# Side-chain edits in a nanobody directed at a ketosteroid isomerase-like protein

The starting design was a 120-residue nanobody (VHH), modelled against a largely helical surface of a ketosteroid isomerase-like protein from Catellatospora.

Target sequence: MDLDRPDVVAEVAAVFAAYEKALLVNDPDEIMSFFHDSPATVRFGIADRQTGWAQQHTWRAAQPPLPPGRALHDTLISTFGDGFAVVTTCFGYADGEVTGRQSQTWVRLPEGWRIVHAHVSQLPS

Starting design: EVQLAESGGGLVEPGGSLRLSCAASGRLSDDQVIGWGRQAPGKQRELVATILGPTNGYYVDSVKGRFTISRDNAKNTVYLQMNSLKPEDTAVYYCNAIQAGPTGGVANSWGQGTQVTVSS

Backbone model:
């Protein structure tokens, strides 16, 4: 199994950047297009949990836009073979500040790369 | 569509160094991922380095420790520093920009290439 092949990392980096852009736009359908459409797809949020794509879509449609000024820090992509990846990053809403962390598991499916699991945590104030 | 132009190739002895430059004709967007590929004679083109953010480079094993990718957003330029060059590094080197495409795929843009020849 090849680890961190530059071509696989580049693909995951591109879809991750597009996903982050979709979050800023706050279009629920666009955001949900990055998630694997399965009852097994789970997201743990800071204060919530969605089990399955459909439950997350309903929840996502009700969410307000993210605060302005979102920036990512220390993004790390790890790939295992050509179809599995983990992305971790830290995020904040002020210059240099980190308020939370997120991790995502991505898999290459016939329709393209998709998130199959996501976790978001907040740093203590 | 960004246009990519490579420079800095040439003939070099084994153990030597070269620095490749990739100038972009348009502003690189935040959702474009930049890399360097190469195509050796009789082989398929392979991406040998890619960069995340200003300093995170990813490399194939054959060039780890010898090649360094870097990005200067103020100059709209990406560099590949190649040290300890070997005859096996002989190839046409291409700058590459990758972004998410329609339907969850990726779209690639490639430059025209610059020849690197490592020979005594």
């Amino acid at each position: 199994m090849d680890l961190d092949r530059p071509d696989v990392v580049a693909e995951v980096a591109a879809v991750f950047a597009a996903y982050e852009k979709a979050l800023l736009v706050n279009d629920p359908d666009e955001i949900m297009s990055f998630f694997h459409d399965s009852p097994a797809t789970v997201r743990f949020g800071i204060a919530d949990r969605q089990t399955g794509w459909a439950q997350q879509h309903t929840w996502r449609a009700a969410q307000p836009p993210l605060p302005p000024g979102r920036a990512l820090h220390d993004t790390l992509i790890s790939t295992f073979g050509d179809g599995f990846a983990v992305v971790t990053t830290c995020f904040g809403y002020a210059d240099g500040e980190v308020t939370g962390r997120q991790s995502q598991t991505w898999v290459r499916l016939p329709e393209g790369w998709r998130i199959v699991h996501a976790h978001v945590s907040q740093l203590p104030s | 569509e960004v246009q990519l132009a490579e420079s800095g190739g040439g003939l070099v002895e084994p153990g030597g160094s070269l620095r490749l430059s990739c100038a972009a004709s348009g502003r690189l967007s935040d959702d474009q991922v930049i890399g360097w590929g190469r195509q050796a004679p009789g082989k398929q083109r392979e991406l040998v380095a890619t960069i995340l953010g200003p300093t995170n480079g990813y490399y194939v094993d054959s060039v780890k420790g010898r090649f360094t990718i870097s990005r200067d957003n103020a100059k709209n330029t990406v560099y590949l520093q190649m040290n300890s060059l070997k005859p096996e590094d002989t190839a046409v080197y291409y700058c590459n920009a990758i972004q998410a495409g329609p339907t969850g795929g990726v779209a690639n843009s490639w430059g025209q290439g610059t020849q690197v020849t490592v020979s005594s």

Residues are numbered sequentially along each chain, without an antibody numbering scheme. All structures and binding outcomes were computed rather than measured.

The nanobody lay along a target helix rich in small side chains. Its framework residues L47 and V60 met target P6, while T50 in CDR2 covered target P6, V9 and A10, and V33 in CDR1 covered target A10, A13 and A14. In CDR3, I98, A100 and V106 touched target A10, V15 and E11, respectively. Beside the helix, binder L52 rested on target I77, and binder N56 and Y58 hydrogen-bonded to the target backbone at T75 and I77. Each variant was built from, and compared with, the best design at that point, termed the template.

## 1. A100L

The A100L variant was predicted to engage the target less strongly than the template did. In CDR3, alanine had sat against target V15, whereas leucine met target A13, F16 and T75 in a shifted pose. Some new contacts formed, but binder V33 and T50 both lost target A10, and binder D61 approached the like charge of target D2. The larger side chain probably could not fit without displacing the nanobody.

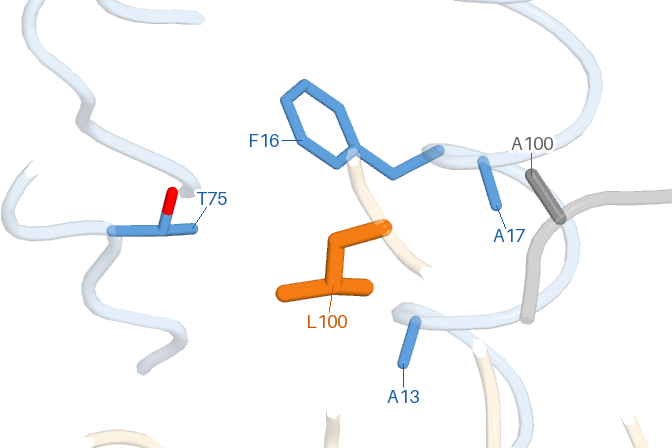
A100L near target A13, F16, A17 and T75, with the old binder superposed on the new pose, the old side chain in gray, the new in orange and target residues in blue. Only one of the repeated predictions is pictured each time, with dashes for its possible hydrogen bonds; a bond that most other predictions lack is treated as absent in the text.

## 2. Y58V

For the Y58V variant, the computed affinity declined. The CDR2 tyrosine had lain against target D4 and V9 and hydrogen-bonded to the backbone of target I77, and valine kept only the V9 contact. Because ring and hydroxyl were removed together, this variant could not distinguish their contributions.

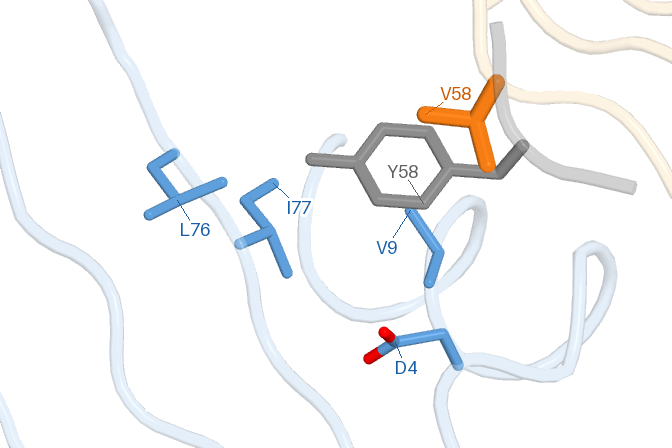
Y58V with target D4, V9, L76 and I77.

## 3. Y58R

Under Y58R, predicted affinity for the target went down. Arginine likewise retained only target V9, and the rest of CDR2 loosened: binder T50 lost target P6 and A10, and binder L52 lost target I77. A new backbone hydrogen bond between binder G104 and target W113 did not compensate. A flexible, charged chain appeared to be a poor substitute for the flat ring.

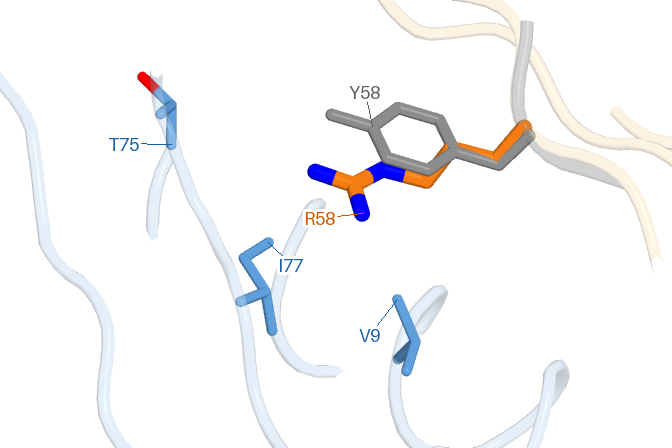
Y58R with target V9, T75 and I77, the old binder superposed on the new pose.

## 4. L52V

With L52V adopted, the target was predicted to be held more tightly, and this variant became the template. Both leucine and valine at this CDR2 position rested on I77 in a target strand, so the contacts did not explain the gain. One possibility is that the shorter, β-branched valine supplied the same hydrophobic contact with less conformational freedom to lose.

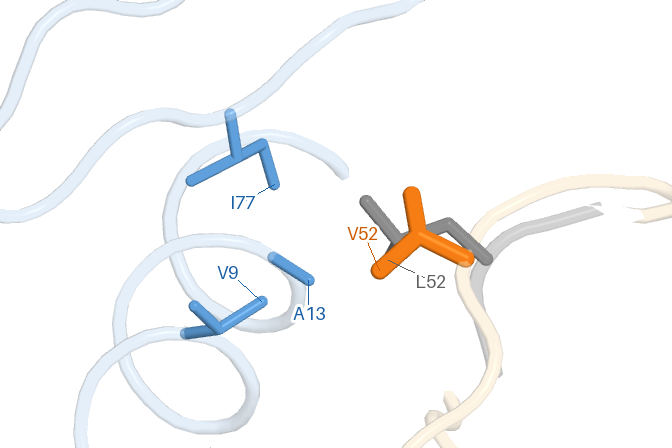
L52V with target V9, A13 and I77.

## 5. V106L

Modelled binding with V106L improved, and the edit was carried forward alongside L52V. Leucine lay against target E11, as valine had, but its CDR3 neighbours gained contacts: binder I98 now also reached target E11 and A14, and binder A100 reached target A14. The benefit may therefore have been indirect, with the longer side chain helping the loop settle against the helix.

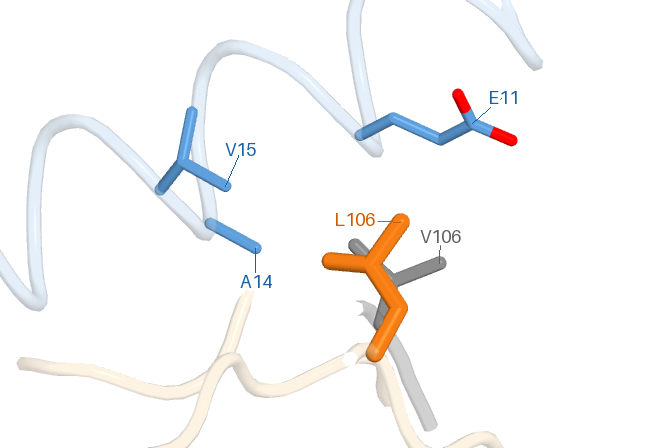
V106L with target E11, A14 and V15.

## 6. D31G

Binding to the target under D31G was predicted to be roughly preserved, and the template was kept. In that template, D31 of CDR1 formed a salt bridge with target K21, whereas glycine only grazed target A14 and A17. The charge pair apparently contributed little, as is common when attraction is offset by the cost of removing water from both partners.

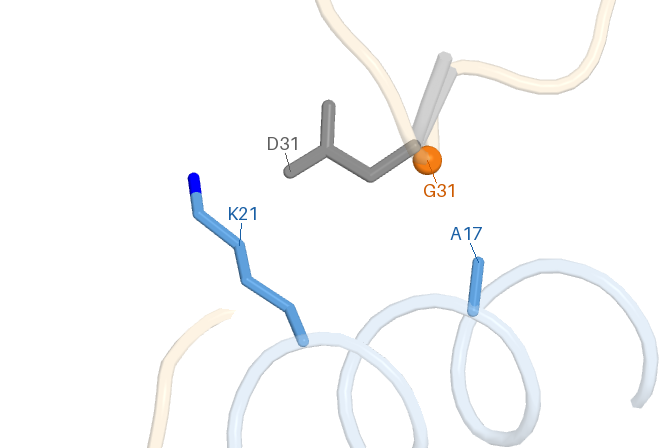
D31G with target A17 and K21.

## 7. P102V

The P102V variant was predicted to engage the target far less strongly than the template did. The CDR3 proline had rested against target E30, with its backbone hydrogen-bonded to target S33. Valine found no lasting contact, the pose shifted, binder V33 lost target A10 and A14, and the salt bridge of binder D31 broke. Proline restricts backbone rotation and probably maintained a loop shape that valine, despite its similar size, could not.

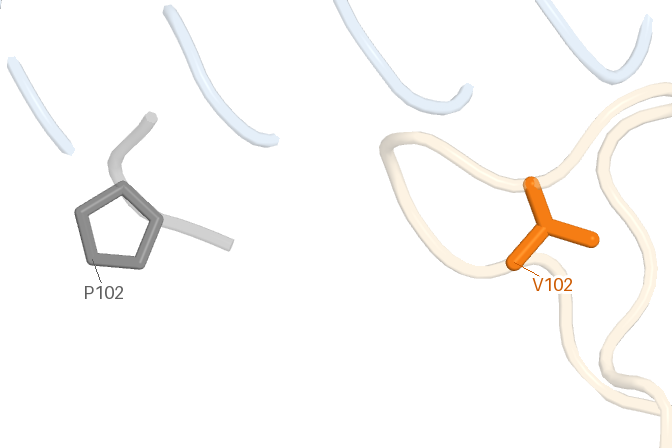
P102V, with the old binder superposed on the new pose and no target residue near enough to be drawn.

## 8. Y58F

For the Y58F variant, computed affinity held about steady, so tyrosine stayed in the template. Phenylalanine kept the contacts with target D4 and V9 but gave up both the packing and the hydrogen bond at target I77. Set beside the valine and arginine results, this suggested that the aromatic ring mattered much more than its hydroxyl.

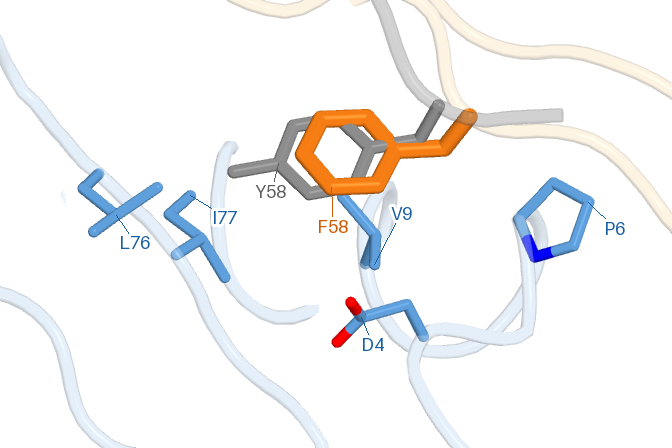
Y58F with target D4, P6, V9, L76 and I77.

## 9. D31S

Under D31S, predicted affinity was essentially unchanged, and the edit was not retained. Serine lost the salt bridge to target K21 and only brushed target A17. A second small, neutral residue had thus replaced the aspartate without evident cost, supporting the inference that the bridge was dispensable.

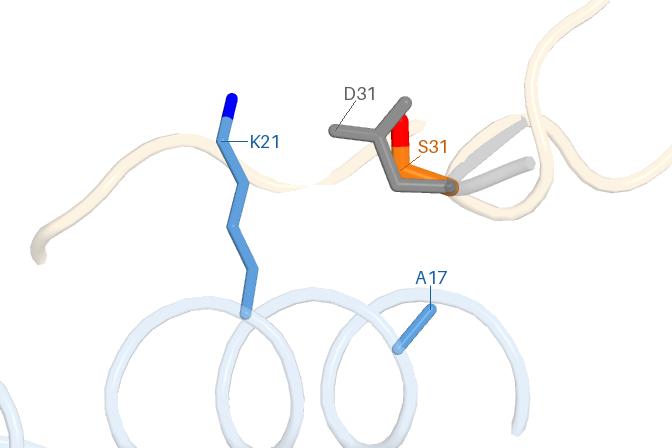
D31S with target A17 and K21.

## 10. Y58R

With Y58R introduced into the L52V+V106L template, the target was predicted to be held more weakly. This time arginine kept target D4 and V9 and the hydrogen bond to the target I77 backbone, and it added a salt bridge to D4, although it no longer packed against I77. These polar interactions apparently could not replace an aromatic face, given that phenylalanine had matched the template without them.

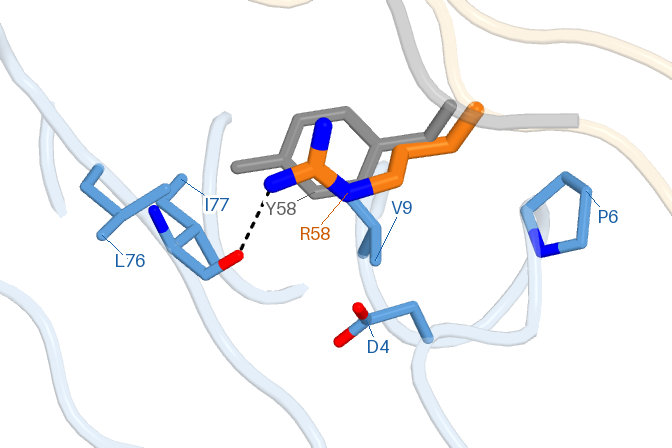
Y58R with target D4, P6, V9, L76 and I77.

## 11. T50R

Predicted binding with T50R worsened sharply. The CDR2 threonine had sat against target P6, V9 and A10, and the arginine variant could not be placed reliably on the target. No new contacts could therefore be interpreted, but this nonpolar patch would be expected to accommodate a long, charged side chain poorly.

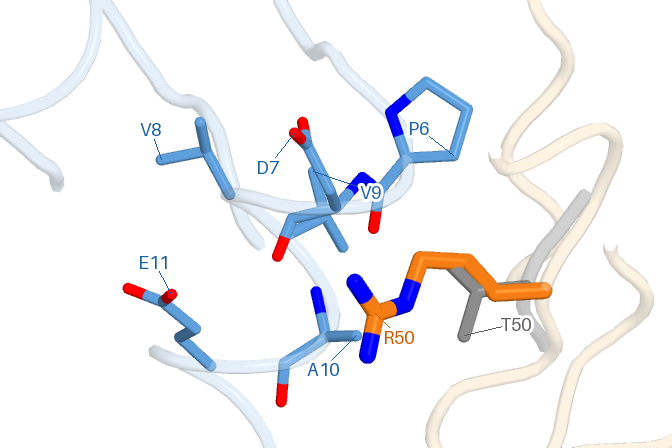
T50R superposed on the template pose, with target P6, D7, V8, V9, A10 and E11.

## 12. P102W

Binding to the target under P102W was predicted to be severely impaired. Where proline had engaged target E30 and S33, tryptophan left the binding arrangement uncertain. Both a modest and a very large hydrophobic replacement had now fared badly, which pointed to the backbone geometry of proline as the likely requirement.

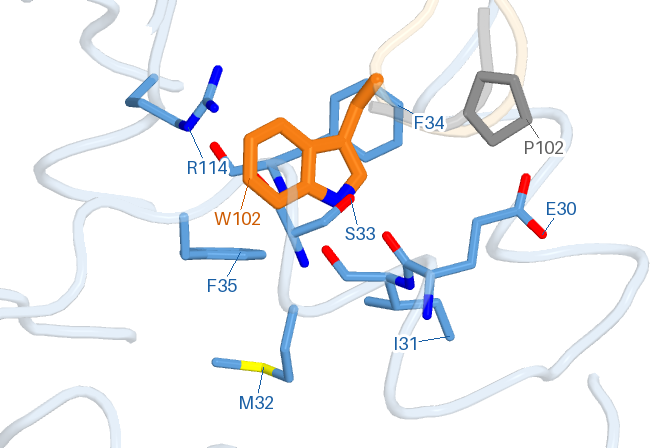
P102W superposed on the template pose, with target E30 through F35 and R114.

## 13. G104Q

The G104Q variant was predicted to engage the target much less strongly than the template did. This CDR3 glycine had made only glancing contact with target V15 and F34, yet no dependable pose emerged with glutamine. Glycine may have allowed a close approach or a backbone turn that a side chain would obstruct.

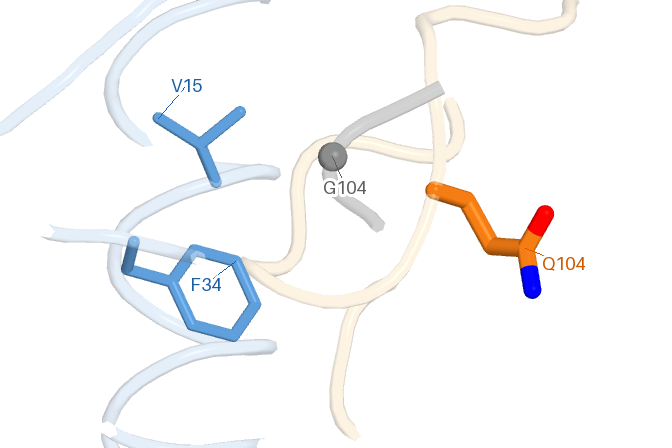
G104Q superposed on the template pose, with target V15 and F34.

## 14. V33Y

For the V33Y variant, computed affinity declined steeply. The CDR1 valine had fitted against target A10, A13 and A14, whereas the tyrosine variant had no well-defined position on the target. An alanine-rich helical face lets a partner come very close, and it probably left too little room for a bulky ring.

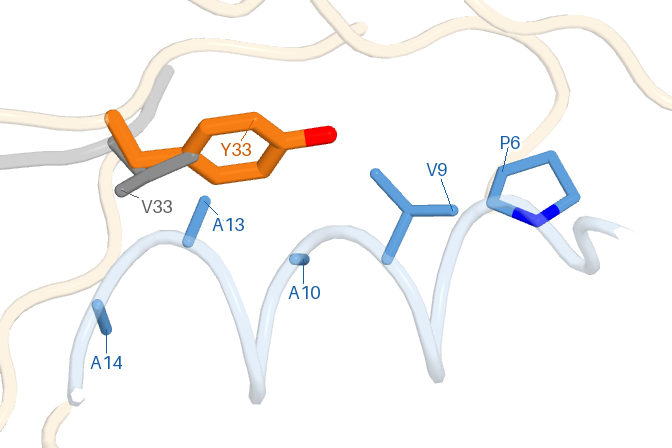
V33Y with target P6, V9, A10, A13 and A14.

## 15. Y58S

Under Y58S, predicted affinity went down greatly. Serine touched target V9 and hydrogen-bonded to the backbone of target D4, but it lost the packing against D4 and both interactions with target I77. As with arginine, a new polar interaction did not appear to make up for the missing ring.

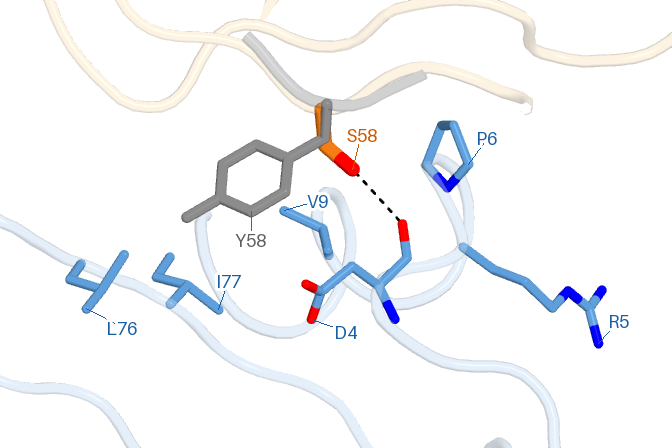
Y58S with target D4, R5, P6, V9, L76 and I77.

## 16. T50W

With T50W in place, the target was expected to be held more weakly. Tryptophan still covered target P6, V9 and A10, but binder V33 lost target A10, binder V52 lost target I77, and binder Y58 lost target D4. New contacts farther away, from binder D31 to target A17 and K21 and from the binder T103 backbone to target R114, did not offset this. The indole seemed to keep its own contacts by crowding its neighbours off theirs.

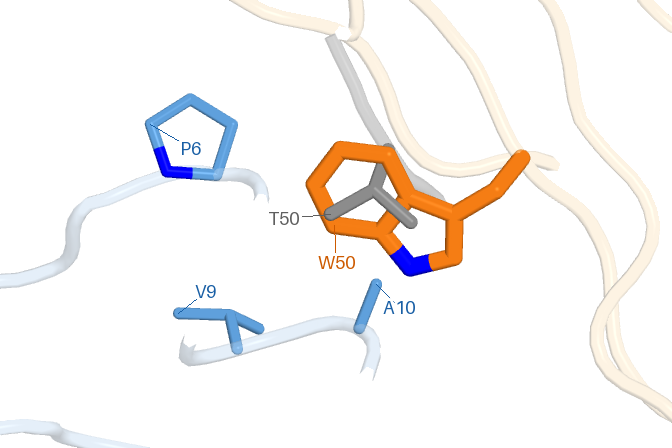
T50W with target P6, V9 and A10.

## 17. G104A

Modelled binding with G104A worsened greatly. Glycine had skimmed target V15 and F34, whereas alanine sat against target E11 and A14. Binder T50 gained a hydrogen bond to the target P6 backbone but lost target V9, binder V33 lost target A14, and the salt bridge of binder D31 disappeared. That even a methyl group was so costly suggested, together with G104Q, that the loop depended on the small size or backbone freedom of glycine.

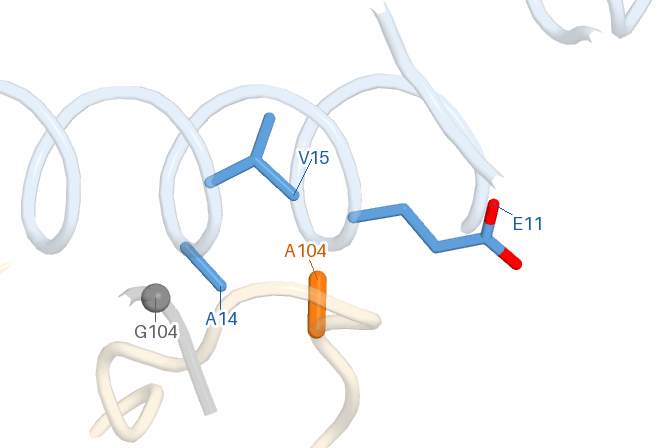
G104A with target E11, A14 and V15, the old binder superposed on the new pose.

## The final design and the preferences of the target

The best design was L52V+V106L, which had a confidently modelled interface and was predicted to bind far better than the starting nanobody.

Final design: EVQLAESGGGLVEPGGSLRLSCAASGRLSDDQVIGWGRQAPGKQRELVATIVGPTNGYYVDSVKGRFTISRDNAKNTVYLQMNSLKPEDTAVYYCNAIQAGPTGGLANSWGQGTQVTVSS

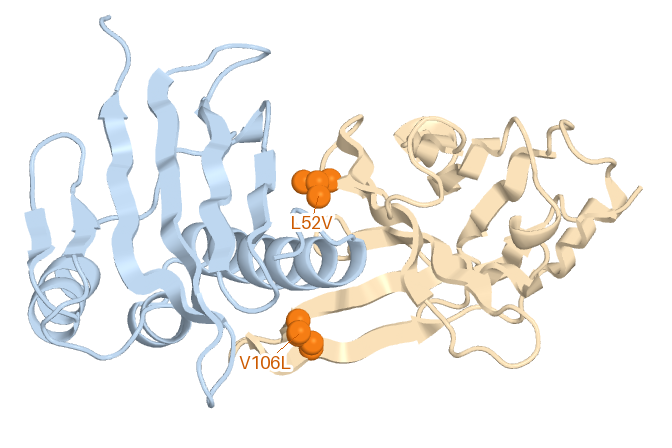
The final complex, with the target in pale blue, the binder in pale orange and the side chains changed by L52V+V106L as orange spheres.

The predictions favored a close, mostly nonpolar fit along the target helix from P6 to V15 and against neighbouring I77. On the binder, this meant compact residues at V33 and T50, an aromatic ring at position 58 (tyrosine or phenylalanine), and valine over leucine at position 52. In CDR3, they favored a small alanine at 100, leucine over valine at 106, and retention of P102 and G104, probably for loop shape. Binder L47, N56, V60 and I98 also contacted the target but were not varied, while D31 tolerated glycine or serine.

The predictions argued against added bulk at binder positions 33, 50 and 100, against replacing the CDR3 proline or glycine at 102 and 104, and against trading the ring at 58 for a smaller or charged side chain, even one that offered a new hydrogen bond or salt bridge.